The target is a macro domain-containing protein, with this sequence: MNKIHYLKGDAVYPQARGNIIITHICNDIGVWGRGFVIALSARWMAPEIEFLIWRKEGNDFSLGNVQFVKVTPTITVANMIAQHDIISKNGVPPIRYEALEECLEKTAQKAVELEASIHMPRIGCGFAGGSWKTIEDIILKTIISKNIEVYVYDL

The starting design is an 84-residue minibinder: DVRKRLIDFFAGPITITPQPDGTFLVTSDLKDKDGEAKPQIMSLSELKFFREVVADELKKNPDSAALRQQYDALTKQIEKEAAQ

The site is a mostly helical stretch of the target from S41 to I53, together with a strand carrying K70, V71 and T72. It mixes the hydrophobic M45, I49, I53 and V71 with the acidic E48 and E50 and the basic K70. The binder meets it with two helices, a strand and several loops. All structures and binding outcomes here are predictions, with no affinity measurements behind them. Every mutation is in the binder, and each variant is built on and compared with the template, meaning the best design up to that point.

The first variant combines V2A, R5I and L6V in the first helix with E46D in the second. V2 rests on the target's E48 and I49, R5 forms a salt bridge with E48, and L6 covers M45 and I49. E46 lies against the target's A46, I49 and E50, close to the like charge of E50. The variant comes out far behind in the prediction. It has no reliable placement on the target, so its contacts cannot be read. It may suffer from shrinking two hydrophobic side chains and removing a salt bridge while keeping the acid near E50.

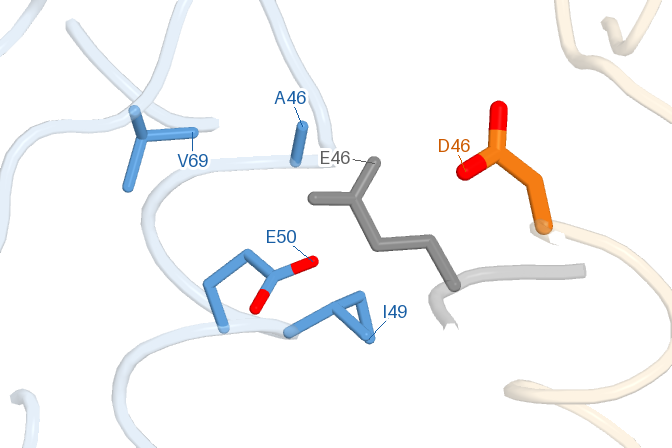
E46D beside the target's A46, I49 and E50, with the old side chain in gray, the new one in orange and target residues in blue. Throughout, dashed lines are the polar contacts of just the one model drawn; only those that persist from model to model count as bonds in the text.

D21R and E46R reverse two charges, one paired with the target's K70 and the other next to its E50. The result is a much poorer predicted binder, again without a dependable pose. Arginine could in principle complement E50, but at position 21 it would turn an attraction to K70 into a repulsion.

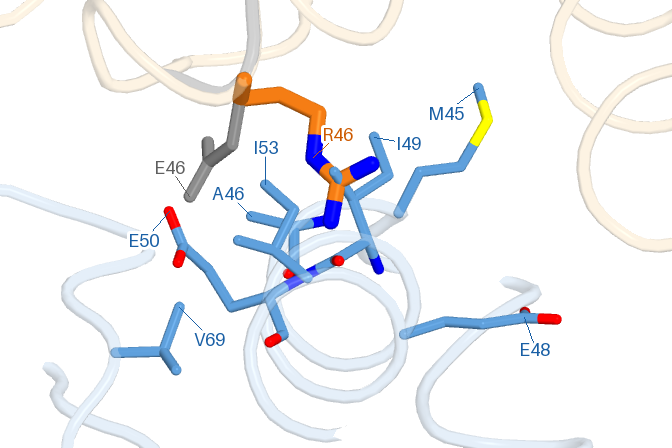
E46R laid onto the template's pose, near the target's A46, I49 and E50.

F9V replaces a ring that leans on the target's M45, and E46H replaces the acid by E50. The prediction puts this pair far behind, and no trustworthy complex emerges. Valine may be too short to cover M45, though the histidine could equally be responsible.

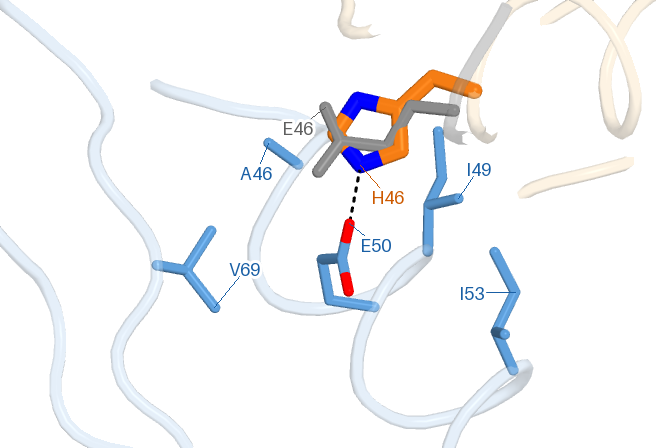
E46H with the target's A46, I49, E50 and I53.

Next come V2I, at the valine touching the target's E48 and I49, and I41L, at a strand residue touching its V71. This variant comes out ahead in the prediction. I2 now reaches the target's M45 as well, and L41 spreads across K70, V71 and T72. Elsewhere, R5 gains a hydrogen bond to the backbone of the target's S41, and D21 settles against K70. An extra carbon at one position and a shifted branch at the other probably improve the fit, though their shares cannot be separated. Both mutations enter the template.

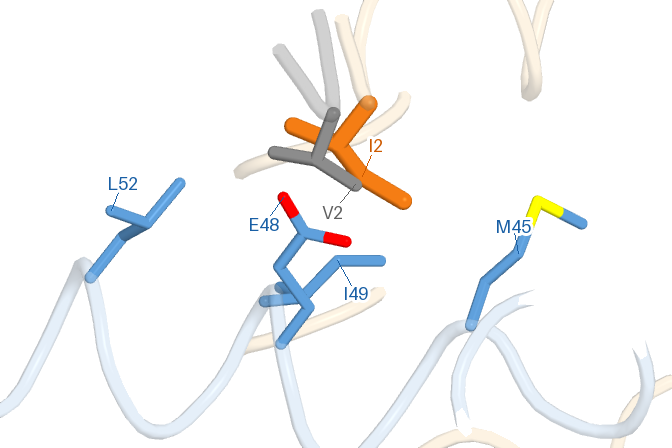
V2I with the target's M45, E48, I49 and L52.

L6V shortens the leucine on the target's M45 and I49, while E46R puts a positive charge by its E50. Predicted binding is far poorer, with no settled pose. D21 is intact this time, so arginine at 46 has now fared badly with and without that salt bridge. Still, valine's shorter reach and weaker preference for helices could also account for the loss.

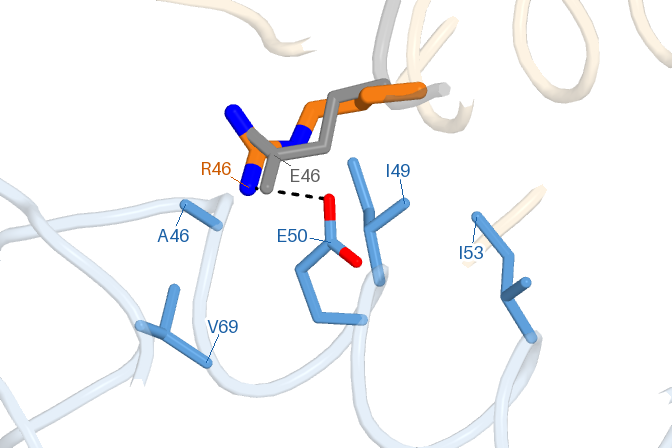
E46R near the target's A46, I49, E50 and I53.

Another variant joins E46R to R5I, L6T and F10R. Besides the acid near the target's E50, these replace the arginine bonded to its S41 and E48, the leucine on M45 and I49, and a loop phenylalanine on M45. It falls far behind in the prediction and cannot be placed with any certainty. Putting polar groups where two hydrophobic side chains covered the methionine is a plausible cause, among several.

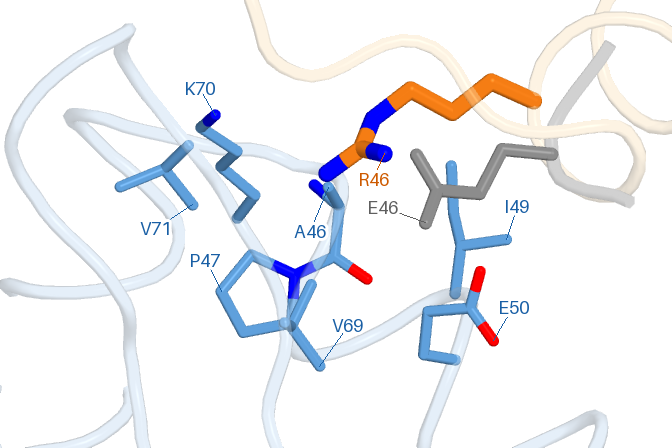
E46R laid onto the template's pose, among the target's A46, I49, E50 and V71.

F9A removes the ring from the target's M45, and D21K changes the salt-bridge partner of its K70. Together they make a much poorer predicted binder. Here the contacts can be read: A9 only grazes M45, and K21 brings its positive charge close to K70. Lost packing and new repulsion probably both contribute.

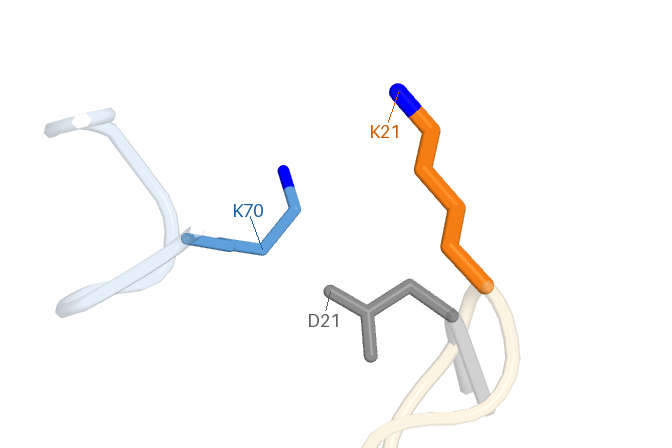
D21K beside the target's K70.

F9H and E46V revisit the ring on the target's M45 and the acid lying against its A46, I49 and E50. This pair is a better predicted binder than the template. H9 still contacts M45, and V46 sits on the target's I49 and E50 without the charge conflict. The likely reading is that histidine keeps a flat ring against the methionine while valine offers a compact, neutral surface. Neither is tested alone, and both are carried forward.

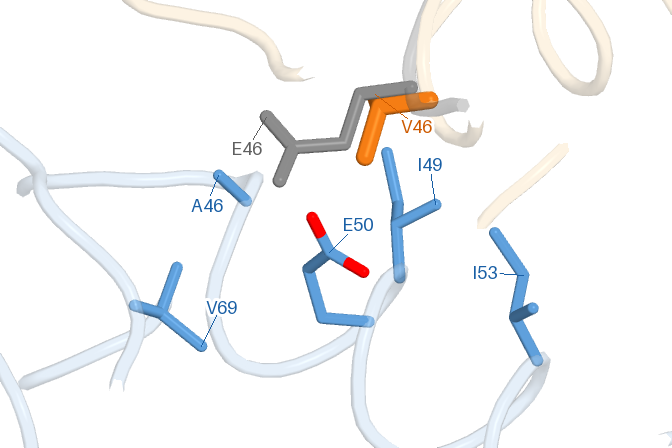
E46V with the target's A46, I49, E50 and I53.

I2R, R5T, D21W and S43Y arrive together. I2 touches the target's M45, E48 and I49, R5 and D21 pair with its E48 and K70, and S43 hydrogen bonds to its E50. The variant ends up far behind in the prediction, without a credible binding position. The side chains behind both salt bridges are gone, and two large rings stand where small polar groups were, so there are many possible causes.

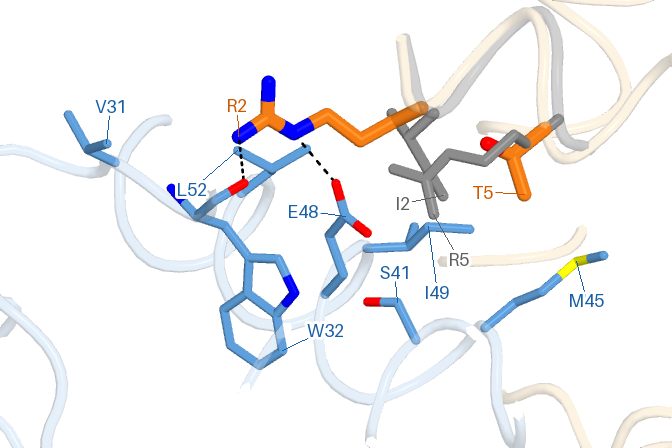
I2R and R5T near the target's S41, M45, E48 and I49.

L41K changes the leucine across the target's K70, V71 and T72, and F49W enlarges a second-helix ring that now touches only its I49. The prediction is about level, and the template stays. K41 keeps the leucine's partners, presumably through its long hydrocarbon stem, and W49 extends to the target's I53. However, L6 loses the target's I49 and D21 loses its salt bridge, so gains and losses may cancel.

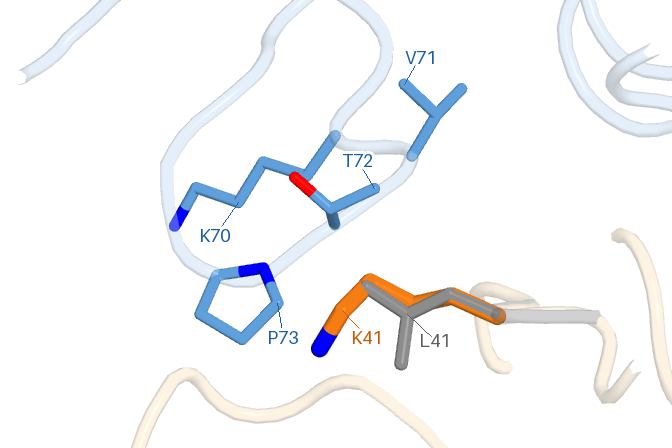
L41K along the target's K70, V71, T72 and P73.

Q40E alters a glutamine that both rests on the target's M45 and hydrogen bonds to its backbone, while V46F enlarges the valine on its I49 and E50. The variant is a far poorer predicted binder. E40 stays against M45 but loses the hydrogen bond. F46 touches the target's A46 and I49, the binder's S45 picks up I53, and L6 slips off I49. Glutamine's amide can donate a hydrogen bond where a charged glutamate cannot, which may explain the loss, although the bulky ring could also be displacing the binder.

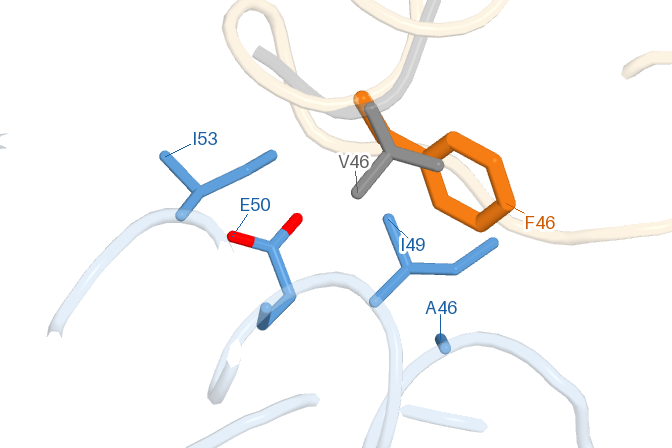
V46F with the target's A46, I49, E50 and I53.

Q40L and V46I change the same two residues, the glutamine bonded to the target's M45 and the valine on its I49 and E50. In the prediction they land far behind, and the pose is uncertain. Isoleucine adds just one carbon to valine, whereas leucine has no side-chain group for hydrogen bonding. Suspicion therefore leans toward position 40, without clearing position 46.

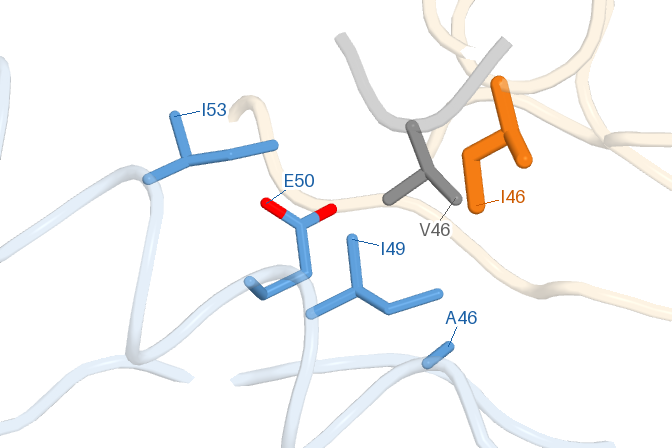
V46I laid onto the template's pose, by the target's A46, I49, E50 and I53.

L6K replaces the leucine on the target's M45 and I49, and F49W again enlarges the ring on I49. This variant comes out behind in the prediction, though less severely. K6 retains only M45, and W49 touches only I49. The binder's M42 gains contact with M45 while I2 loses it. Since F49W was also part of a level variant, the lysine is the likelier cause, perhaps because a charged tip suits this hydrophobic patch poorly.

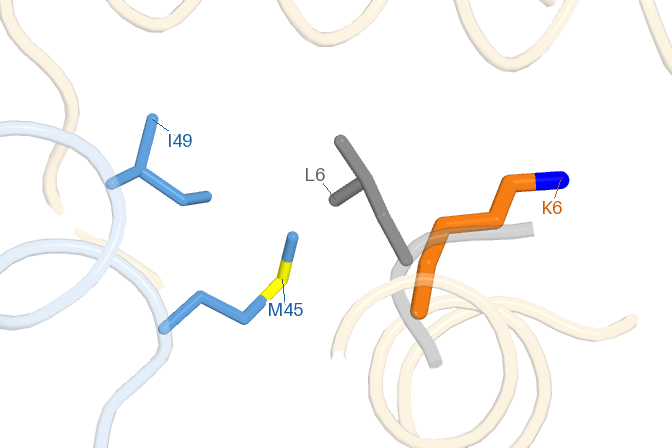
L6K beside the target's M45 and I49.

I2V and L41I restore the starting residues at positions touching the target's M45, E48 and I49 and its K70 to T72 strand. With them come Q40N, at the backbone hydrogen bond to M45, and V46L, on the target's I49 and E50. The combination is a much poorer predicted binder. V2 no longer reaches the target's M45, I41 misses V71, and L46 trades E50 for A46. N40 makes no lasting contact, suggesting that an amide one carbon shorter cannot span the gap.

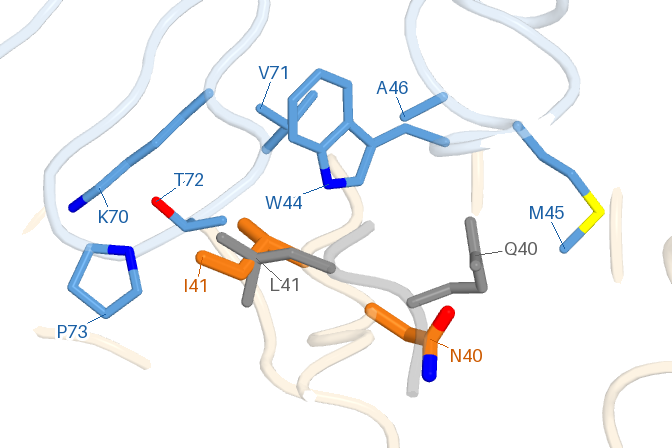
L41I and Q40N with the target's M45, K70, V71 and T72.

I2H and H9L change two residues on the target's M45, the former also touching E48 and I49. They are accompanied by S43Y, at the hydrogen bond to its E50, and F49L, at the ring on its I49. The prediction places the variant far behind and offers no firm pose. Losing the rings at 9 and 49 or crowding position 43 could each matter, but no contacts are available to decide.

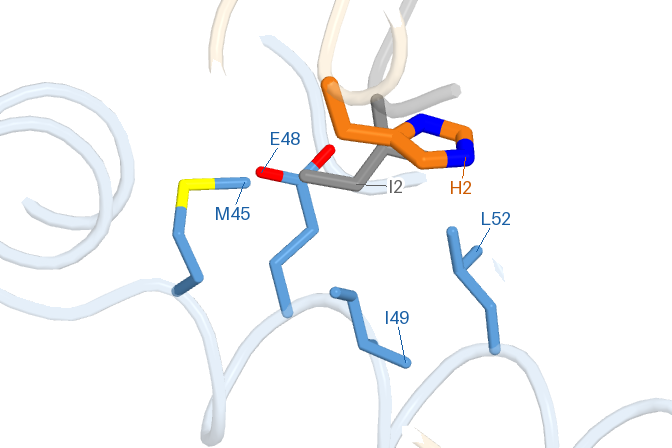
I2H near the target's M45, E48, I49 and L52.

I2A trims the isoleucine on the target's M45, E48 and I49, and P20D changes a loop proline with no lasting target contact. Predicted binding is essentially unchanged, and the template is kept. A2 touches only E48, and D20 makes no regular contact. Position 2 thus seems more forgiving than its contacts suggest, unless D20 compensates indirectly. This also hints that I41L mattered more than V2I when they came together.

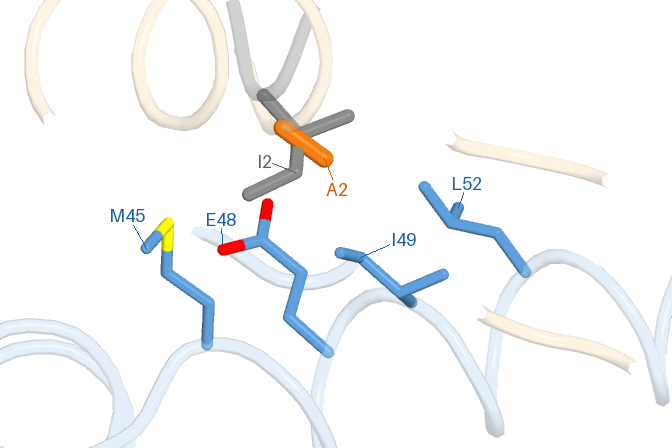
I2A with the target's M45, E48, I49 and L52.

Q40H replaces the glutamine bonded to the target's M45, and F49N replaces the ring on its I49. The pair trails far behind in the prediction, with no convincing pose. Histidine can donate a hydrogen bond but may lack the necessary geometry, and a small polar asparagine would cover isoleucine poorly.

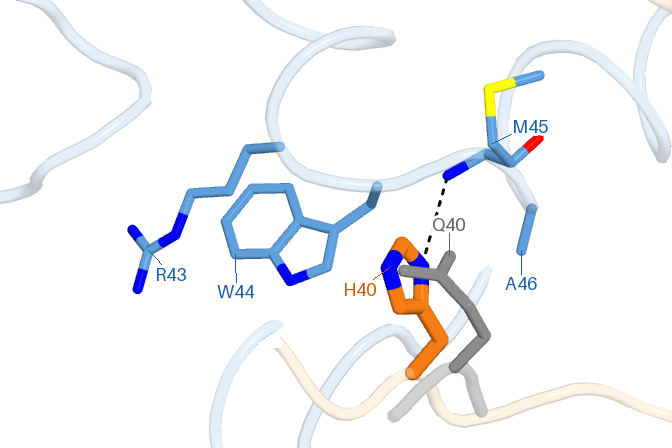
Q40H beside the target's R43, W44, M45 and A46.

P13K, K38R and P39T change residues with no lasting target contact, and F49Y adds a hydroxyl to the ring on the target's I49. This variant comes out ahead in the prediction and becomes the template. Y49 keeps the contact with I49, the other three still make no regular contact, and R5 loses its salt bridge with the target's E48. The contacts do not explain the gain, though replacing two prolines might affect the binder's own backbone.

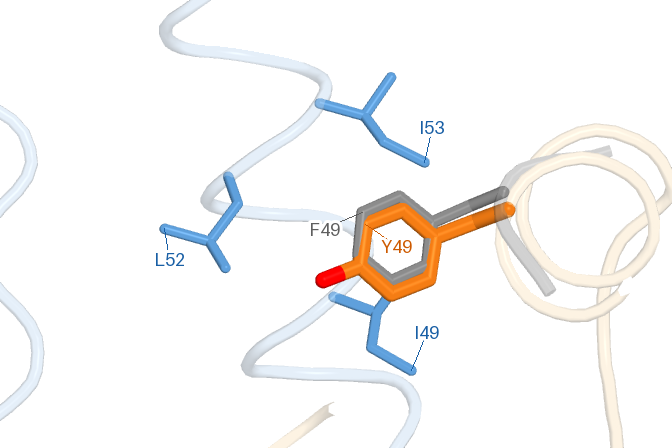
F49Y with the target's I49, L52 and I53.

That design is the best overall, a far better predicted binder than the start, with an interface modelled with confidence. It carries V2I, F9H, P13K, K38R, P39T, I41L, E46V and F49Y.

Its sequence is: DIRKRLIDHFAGKITITPQPDGTFLVTSDLKDKDGEARTQLMSLSVLKYFREVVADELKKNPDSAALRQQYDALTKQIEKEAAQ

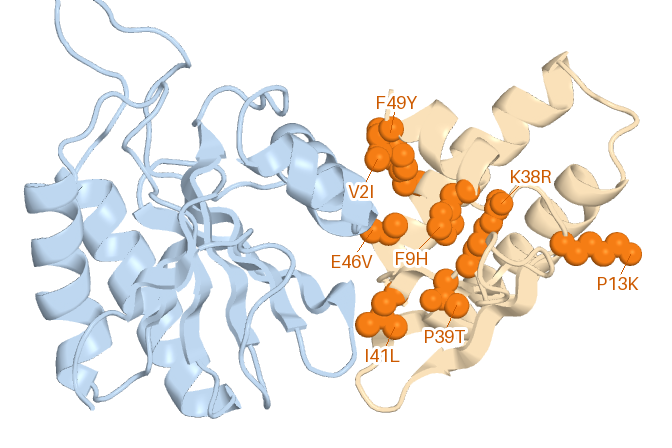
The whole final complex, with the target in pale blue, the binder in pale orange and the side chains that differ from the start as orange spheres.

The predictions favor a binder that covers the target's M45 and I49 and holds them between well-placed polar contacts. On the binder, that means leucine at 6, a ring such as histidine at 9, and an aromatic at 49, tyrosine in the best design. Isoleucine at 2 adds coverage, though alanine appears tolerated. Position 46 does best with a compact, neutral valine beside the target's E50, and leucine at 41 suits the target's K70 to T72 strand.

Among the binder's polar residues, the predictions favor keeping Q40 for the backbone of the target's M45, D21 for its K70, S43 for its E50, and R5, which bonds to the backbone of its S41 even without the E48 salt bridge. They disfavor a positive charge at 21, shorter or polar residues at 6, small residues at 9, tyrosine at 43, and every replacement tried for Q40. Larger hydrophobic residues at 46 also fare badly, but only ever alongside a Q40 mutation. Because every variant changes several residues, these preferences are inferences from combinations, and single mutations would be needed to separate them.